Substitutions in a minibinder against a SUKH-3 domain-containing protein

The target is a SUKH-3 domain-containing protein, with this sequence: MGCGPSVLEALGLAGWTAGRKIATAGWGQQLTDAGFELNDVALGVWGEFGELTIKSSSVRVPGSSLHIDPVDVCIDSAEEASSLRRRYAENYSPLGMWSVQFRSYIAASGRVVAVGPNWLWPLGSTFVEALAYVVDGDGGVNRAEQADWLANCLPGR

The starting binder is a 74-residue helical design: GEELKEKYKKAYEEGDAEELLKLIKEMVKKGILTKDDVNSIFPGVLEKKEEEIDEKDQESLNVLAILIYQMILN

The two are predicted to dock like this:
């Protein structure tokens, strides 16, 4: 799949092996019921990498992780995904949790982002690039893009 | 104010999680940061003792620390 050696090592430590496929049929229904429009890229990623926690290499500072669990992420998050679609003109599906607490989404193009209350953090233009970022990092550079359209819509803010 | 920012930059560059949390709490106490801003990124962090930061907390603190660093870098 075009992964560098450090990413392959991190995947192996997380429990990934070539040809991995888990049962995700129940996930599709749960996500559809939660109001998400599924895409083939997300389905592929869920099937190959679902339930894994991919951790940064031991030399990455600051450290990072990505836990693939779209069912957990879909709880109360359909409006975030709708906002991403309106902003970037493509459908985003739940992916998992970046750095433990931040919901992440994957687009039909393969673009992966993490979302905070008023910021968006691009993890990669493809899932493989997002894994490389999680595992190898970029020296702690702040990638956050201001997303006031998420945080400052409430009265009195 | 400037002394606190310099301590923060040093702790950030060294990856000193305990010192970073200590300084974040001091910035909130002094009104440089609000509790709401900090809690929106890492709920509950202000109630944790610096020595209680575990591996999972460290990752969320890393994101918080990066965002705060951007805020104080003028």
């Amino acid at each position: 799949m075009g992964c560098g050696p450090s990413v392959l090592e991190a995947l192996g430590l997380a429990g990934w092996t070539a040809g991995r496929k888990i049962a995700t049929a129940g996930w599709g229904q749960q996500l559809t019921d939660a109001g998400f429009e599924l895409n083939d890229v997300a389905l592929g990623v869920w099937g190959e990498f679902g339930e894994l926690t991919i951790k940064s290499s031991s030399v990455r500072v600051p450290g990072s992780s990505l836990h693939i669990d779209p069912v957990d992420v879909c709880i109360d998050s359909a409006e975030e995904a709708s906002s991403l679609r309106r902003r970037y003109a493509e459908n985003y599906s739940p992916l998992g949790m970046w750095s433990v607490q931040f919901r992440s989404y994957i687009a039909a193009s393969g673009r992966v982002v993490a979302v905070g209350p008023n910021w968006l953090w691009p993890l990669g233009s493809t899932f493989v690039e997002a894994l490389a970022y999680v595992v190898d990092g970029d020296g702690g550079v702040n990638r956050a893009e201001q997303a006031d359209w998420l945080a400052n819509c409430l009265p009195g803010r | 104010g400037e002394e606190l920012k310099e301590k923060y930059k040093k702790a950030y560059e060294e990856g000193d999680a305990e010192e970073l949390l200590k300084l974040i709490k001091e910035m909130v106490k002094k009104g440089i940061l609000t509790k709401d801003d900090v809690n929106s990124i890492f709920p509950g962090v202000l109630e944790k003792k610096e020595e209680e930061i575990d591996e999972k907390d460290q990752e969320s603190l890393n994101v918080l620390a990066i965002l705060i660093y951007q805020m104080i870098l003028n």

The site centres on the target's strand residues W98, F102 and W121, with W119 in a loop alongside. Around these aromatics lie loops carrying R60, P62, S99, V100 and N142. The binder lays its fourth helix across this surface, with V63, I66 and L67 against the aromatics and E59, S60, N62 and Q70 making hydrogen bonds around them. All structures here are models, and computation, not experiment, decides whether a change strengthens, weakens or maintains binding. Every substitution is in the binder and is made on the current lead, initially the starting design.

The first design combines L33V and L67F, and is predicted to bind about as well as the start. Position 33 is in a loop with no lasting target contact. On helix 4, L67 lies against the target's W119 and W121, whereas phenylalanine keeps W121 and reaches A144 instead. The binder's Q70 also gains W121, but its V63 loses W119 and its E59 loosens its hold on the target's S64 and S65. Gains and losses may cancel, and the lead stays.

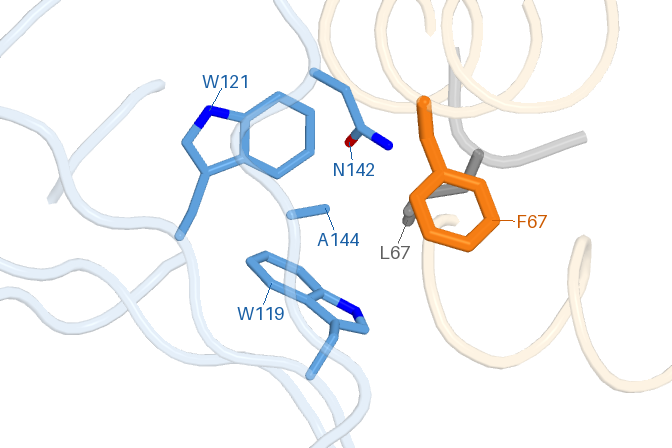
L67F near target W119, W121 and A144, with the old side chain gray, the new one orange and target residues blue. Here and below, any dashes link polar atoms that lie close in one sampled model; the discussion ignores those that don't recur across predictions.

D54S with Q70F is predicted to bind worse, and yields no reliable pose. Binder D54 is a loop residue without steady contacts, while Q70 hydrogen-bonds to the target's N142. A phenyl ring cannot replace that bond, which makes Q70F the likelier cause, though it is not tested alone.

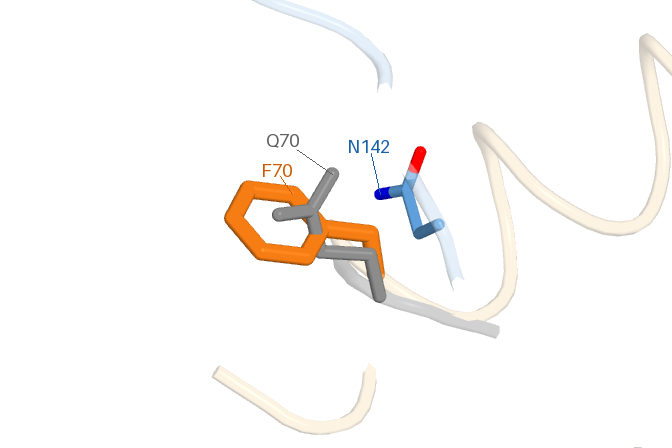
Q70F beside target N142.

Pairing I41F with E55Q also lowers predicted binding. I41, on helix 3, only grazes the target's Q101, F102 and W119, and loop residue E55 brushes the target's K55. The variant cannot be placed with confidence, and such faint contacts do little to explain why.

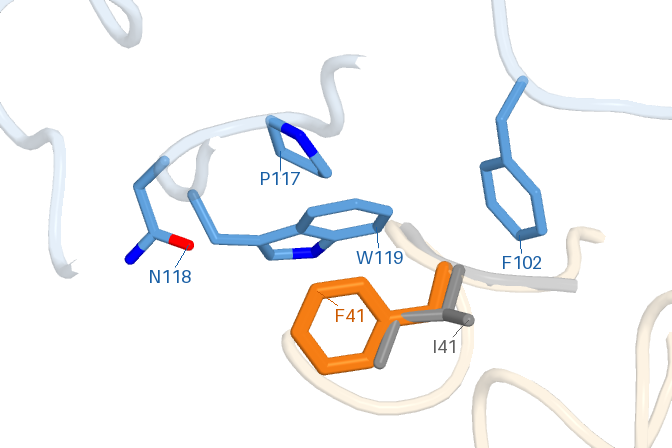
I41F with target F102, P117, N118 and W119.

The design with P43A and S60N is expected to bind worse, and its placement is uncertain. Binder P43 sits in a loop without steady target contact, but S60 on helix 4 hydrogen-bonds to the target's Q101 and the backbone of S99. Asparagine may be too long for that spot, or losing proline may loosen the loop.

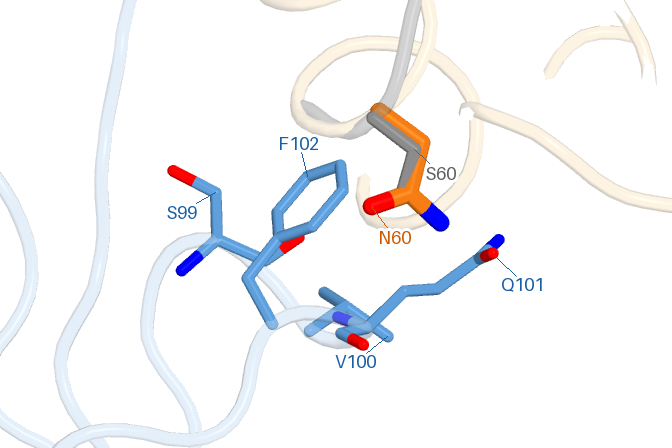
S60N, overlaid on the earlier design's pose, with target S99, V100, Q101 and F102.

I41M, on its own, is predicted to bind worse. With no dependable pose, we cannot see what replaces isoleucine's light touch on the target's F102 and W119. Perhaps flexible methionine supports this edge of the interface less well.

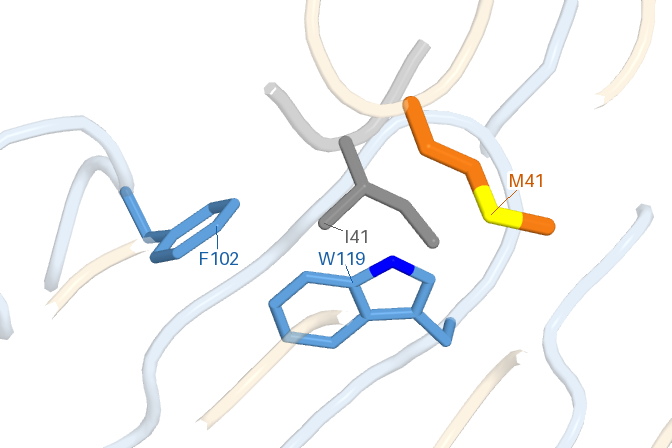
I41M near target F102 and W119.

Next come I66E and L67F, which together are predicted to bind better and become the current lead. I66 packs against the target's W121 and N142. Glutamate keeps the W121 contact while its carboxylate forms a salt bridge with R60 and a hydrogen bond to Y133, at the price of approaching the target's negative D138. F67 again trades W119 for A144, with the same losses at binder E59 and V63 as before. Binder I41 now settles against W119, and Q70 gains W121 and a bond to the N142 backbone. Since L67F brought no gain alongside L33V, the glutamate probably makes the difference, by pairing with polar groups that isoleucine cannot satisfy.

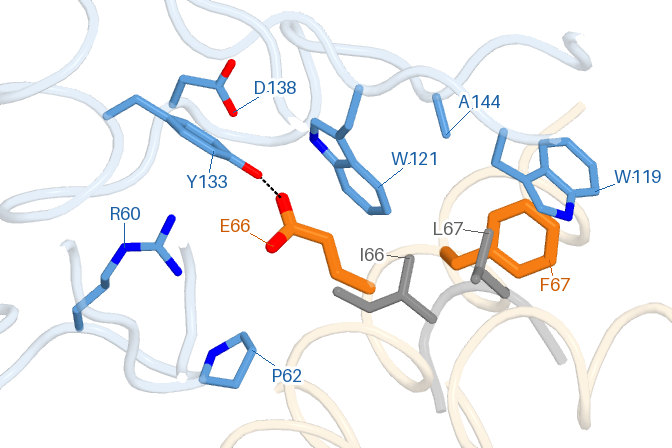
I66E and L67F among target R60, W119, W121, Y133, D138 and A144.

With I41F and N62D, the prediction is for worse binding than the current lead. F41 exchanges the target's F102 for W121 and keeps W119. On helix 4, D62 stays against the target's P62 but lacks asparagine's hydrogen bond to the G63 backbone. Nearby, binder K56 loses the target's V100, and E59 loses S65 and S99. That stretch of helix seems less well seated, but either substitution could be responsible.

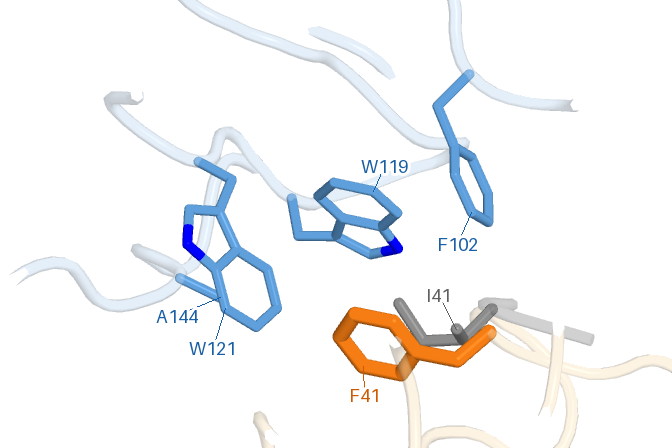
I41F with target F102, W119, W121 and A144.

E66D plus Q70D is computed to bind worse, with no trustworthy pose. Each shortens a side chain by one carbon. Aspartate at 66 may fall short of the target's R60 and Y133. At 70 it lacks the amide that glutamine offers to the backbone of the target's N142 and A144, and it adds negative charge near D138.

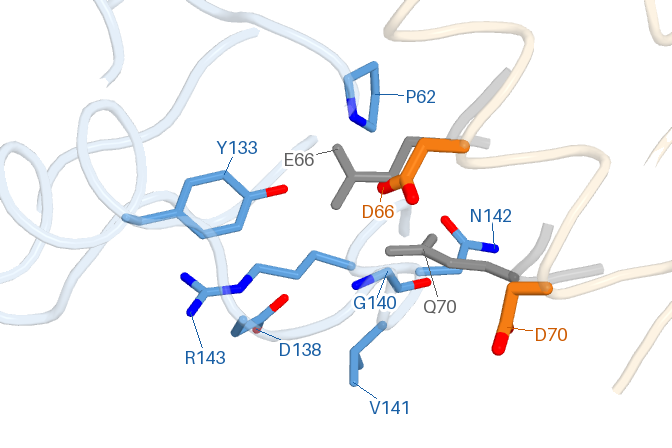
E66D and Q70D with target Y133, D138, N142 and R143.

A design carrying A17S and L73F is predicted to bind far better, and takes over as the current lead. Neither position, on helices 2 and 4 respectively, touches the target steadily before or after. The contacts therefore do not explain this large gain. An effect on the binder's own fold is possible, but we cannot assign it to either substitution.

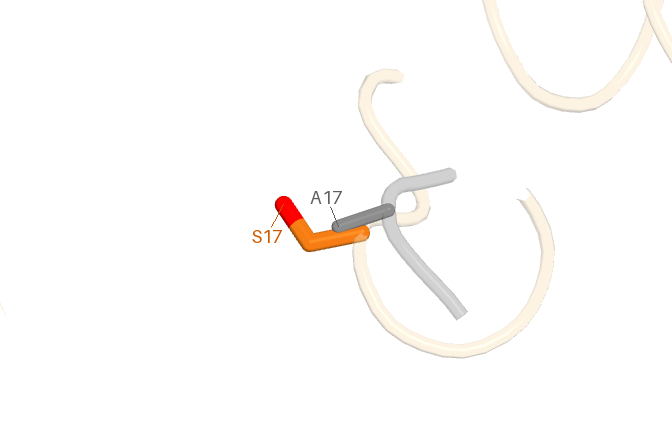
A17S, with no target residue close enough to be drawn.

For E18K with E66D, predicted binding is far worse and the pose is unresolved. Binder E18, on helix 2, has no regular target partner, whereas E66 bonds to the target's R60 and Y133. The shorter acid is the natural suspect, although the charge reversal could disturb the binder itself.

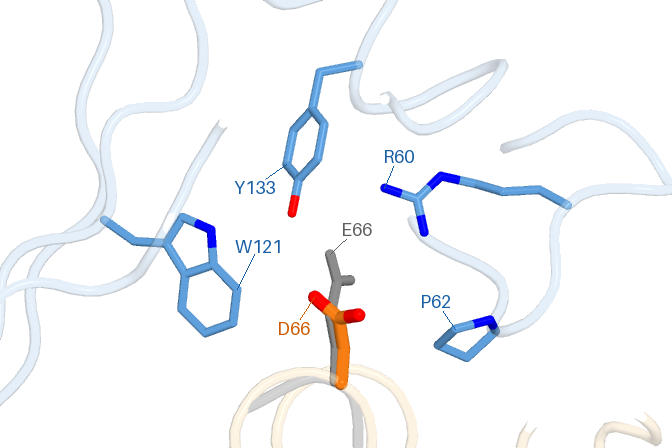
E66D, overlaid on the earlier design's pose, with target R60, P62, W121 and Y133.

G15D with E66D is likewise expected to bind far worse, again without a credible pose. The binder's loop residue G15 just skims the target's V61, and replacing a glycine can strain a turn. Still, E66D has now fared badly with three different partners, suggesting that position 66 needs glutamate's reach as well as its charge.

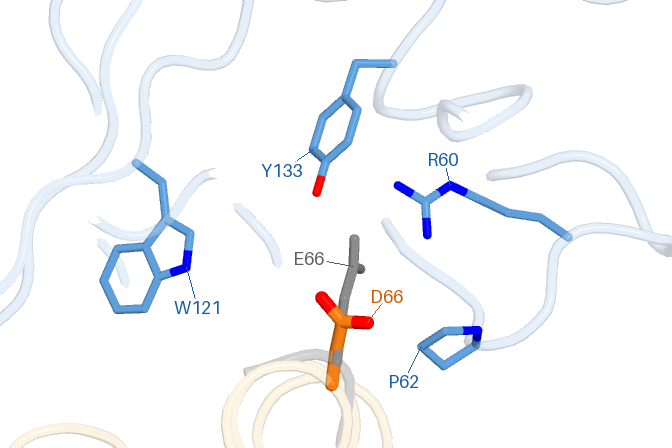
E66D with target R60, P62, W121 and Y133.

Combining I41V and N62W makes predicted binding far worse and leaves the placement in doubt. Valine offers less surface than I41 to the target's W119. Tryptophan puts a large ring where binder N62 fits against the target's P62 and bonds to the G63 backbone. Lost packing, crowding or both could account for the result.

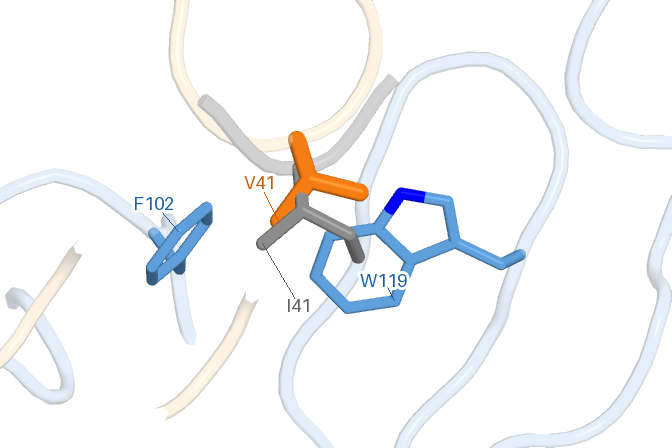
I41V beside target F102 and W119.

E59K together with V63R is also predicted to bind far worse, and no convincing complex emerges. E59 hydrogen-bonds to the target's S65 and rests on S99 and V100, while V63 nestles among W98, F102 and W121. One substitution reverses a charge, and the other forces a long, charged side chain into an aromatic hollow that holds a valine. Either could be costly.

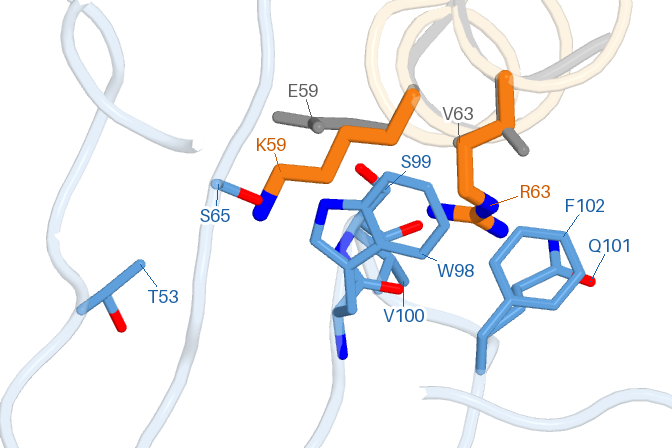
V63R and E59K, overlaid on the earlier design's pose, with target S65, W98, S99, V100 and F102.

The single substitution D57E is predicted to bind better and joins the current lead. D57, early in helix 4, makes no steady target contact, and the longer glutamate just reaches the target's Q101. That is a thin explanation, so glutamate's greater preference for helices may also contribute.

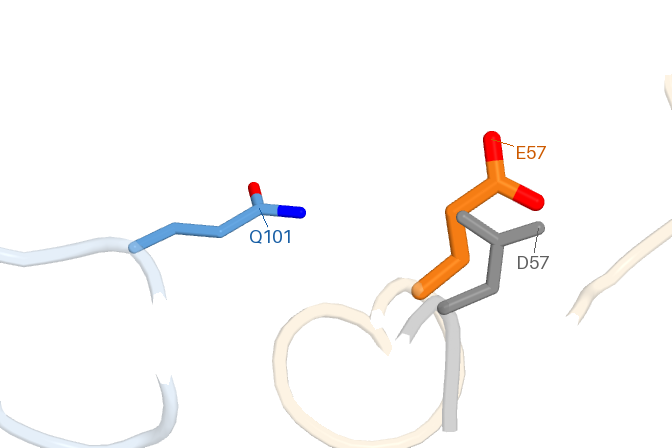
D57E near target Q101.

E13Y with I41F improves predicted binding, and both are carried forward. Position 13, on helix 1, only brushes the target's V61 with either side chain. F41 spans the target's W119 and W121 where isoleucine meets only W119, and the neighbouring binder S40 comes to rest on the target's P117. Wider aromatic packing is a plausible benefit. However, I41F appeared in two designs that fared worse, so its value may depend on the surrounding sequence, or Y13 may supply the gain.

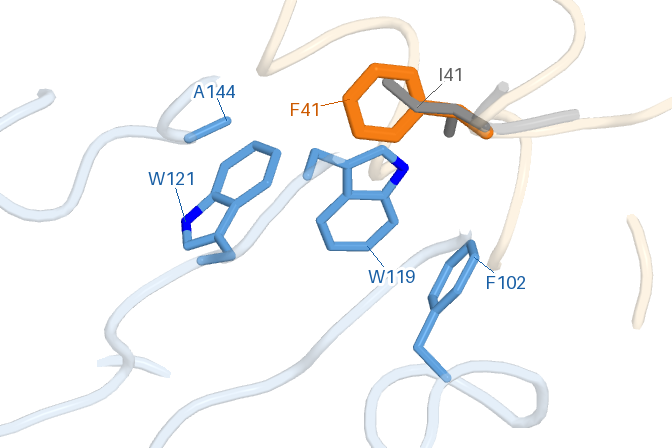
I41F among target F102, W119, W121 and A144.

F67L restores the starting residue, and the design is predicted to bind far worse. Leucine returns to the target's W119 and W121, giving up A144. Binder F41 picks up the target's F102, but S40 loses its backbone hydrogen bond to W119. This isolates position 67: phenylalanine matters in the current lead, although it showed no benefit in the first design. Its ring may help seat helices 3 and 4 together on the tryptophans.

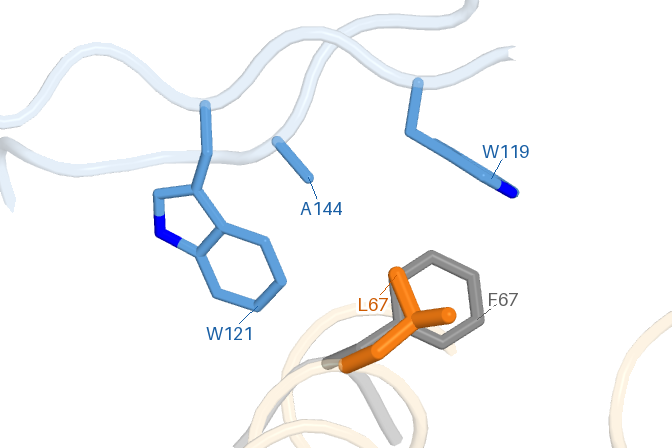
F67L with target W119, W121 and A144.

N62D alone leaves predicted binding essentially unchanged, and the lead keeps asparagine. This time aspartate retains the hydrogen bond to the target's G63 backbone and packs against P62 and G63. The two side chains are similar in size and apparently interchangeable here, so the earlier loss with I41F and N62D cannot simply be blamed on the added charge.

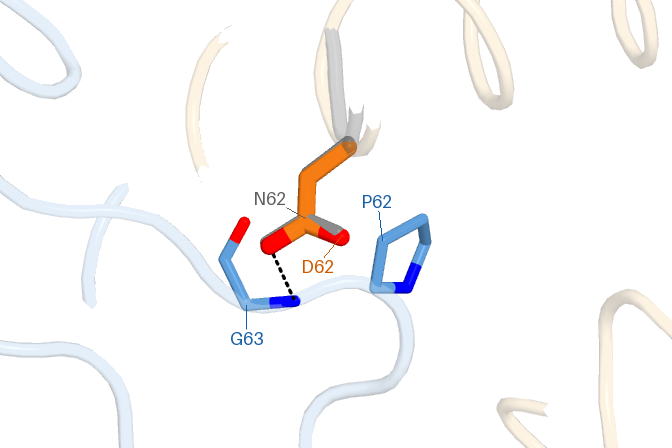
N62D beside target P62 and G63.

S40E with Q70R is computed to bind far worse. On helix 3, E40 finds a hydrogen bond to the target's N118 but gives up serine's contact with P117 and the backbone bond to W119. R70 keeps the bond to the target's A144 backbone, yet loses the one to N142 and the packing on W121 and R143. Binder E66 also loses its salt bridge to R60, and F67 leaves A144. The larger side chains seem to unsettle the shared network, though their effects cannot be separated.

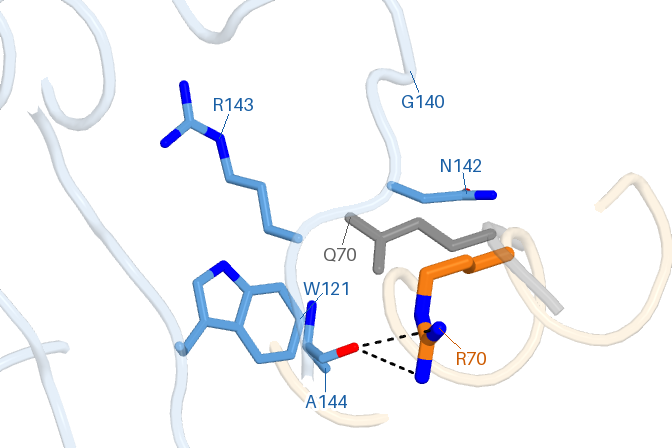
Q70R with target W121, N142, R143 and A144.

The best design overall carries E13Y, A17S, I41F, D57E, I66E, L67F and L73F. It is predicted to bind far better than the start, with a confidently modelled interface, and has this sequence: GEELKEKYKKAYYEGDSEELLKLIKEMVKKGILTKDDVNSFFPGVLEKKEEEIDEKEQESLNVLAEFIYQMIFN

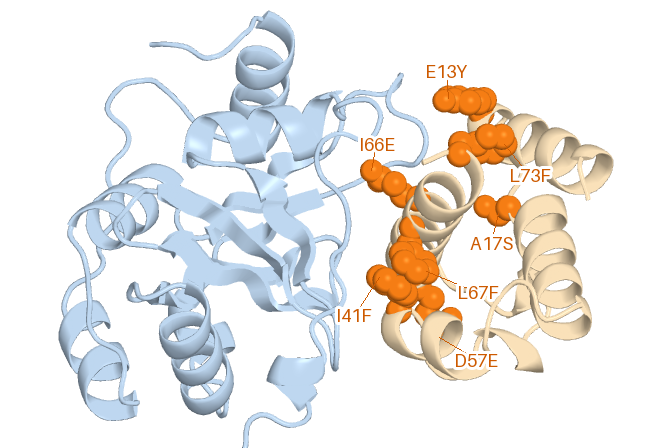
The final complex, with the target pale blue, the binder pale orange and side chains that differ from the start as orange spheres.

For this target, the predictions favor a helix with a hydrophobic centre and polar side chains of the right length around it. The centre is a compact valine at binder position 63 against the target's W98, F102 and W121, and phenylalanine at 67 against W121 and A144, the best-supported single choice. Phenylalanine at 41 covers W119 and W121, though its benefit is less certain. Around these, the models favor glutamate at 66 for the target's R60 and Y133, glutamine at 70 for the backbone of N142 and A144, and glutamate at 59 for S65. Small serines suit binder positions 40 and 60, asparagine or aspartate suits 62, and glutamate beats aspartate at 57. S17 and F73 are worth keeping as a pair, though their gain is unexplained.

The predictions argue against leucine at 67 in the final setting and methionine at 41 in the starting one. On the weaker evidence of paired substitutions, they also discourage shortening the acid at 66, replacing the amide at 70, placing positive charges at 59 and 63, and adding bulk at 40, 60 or 62.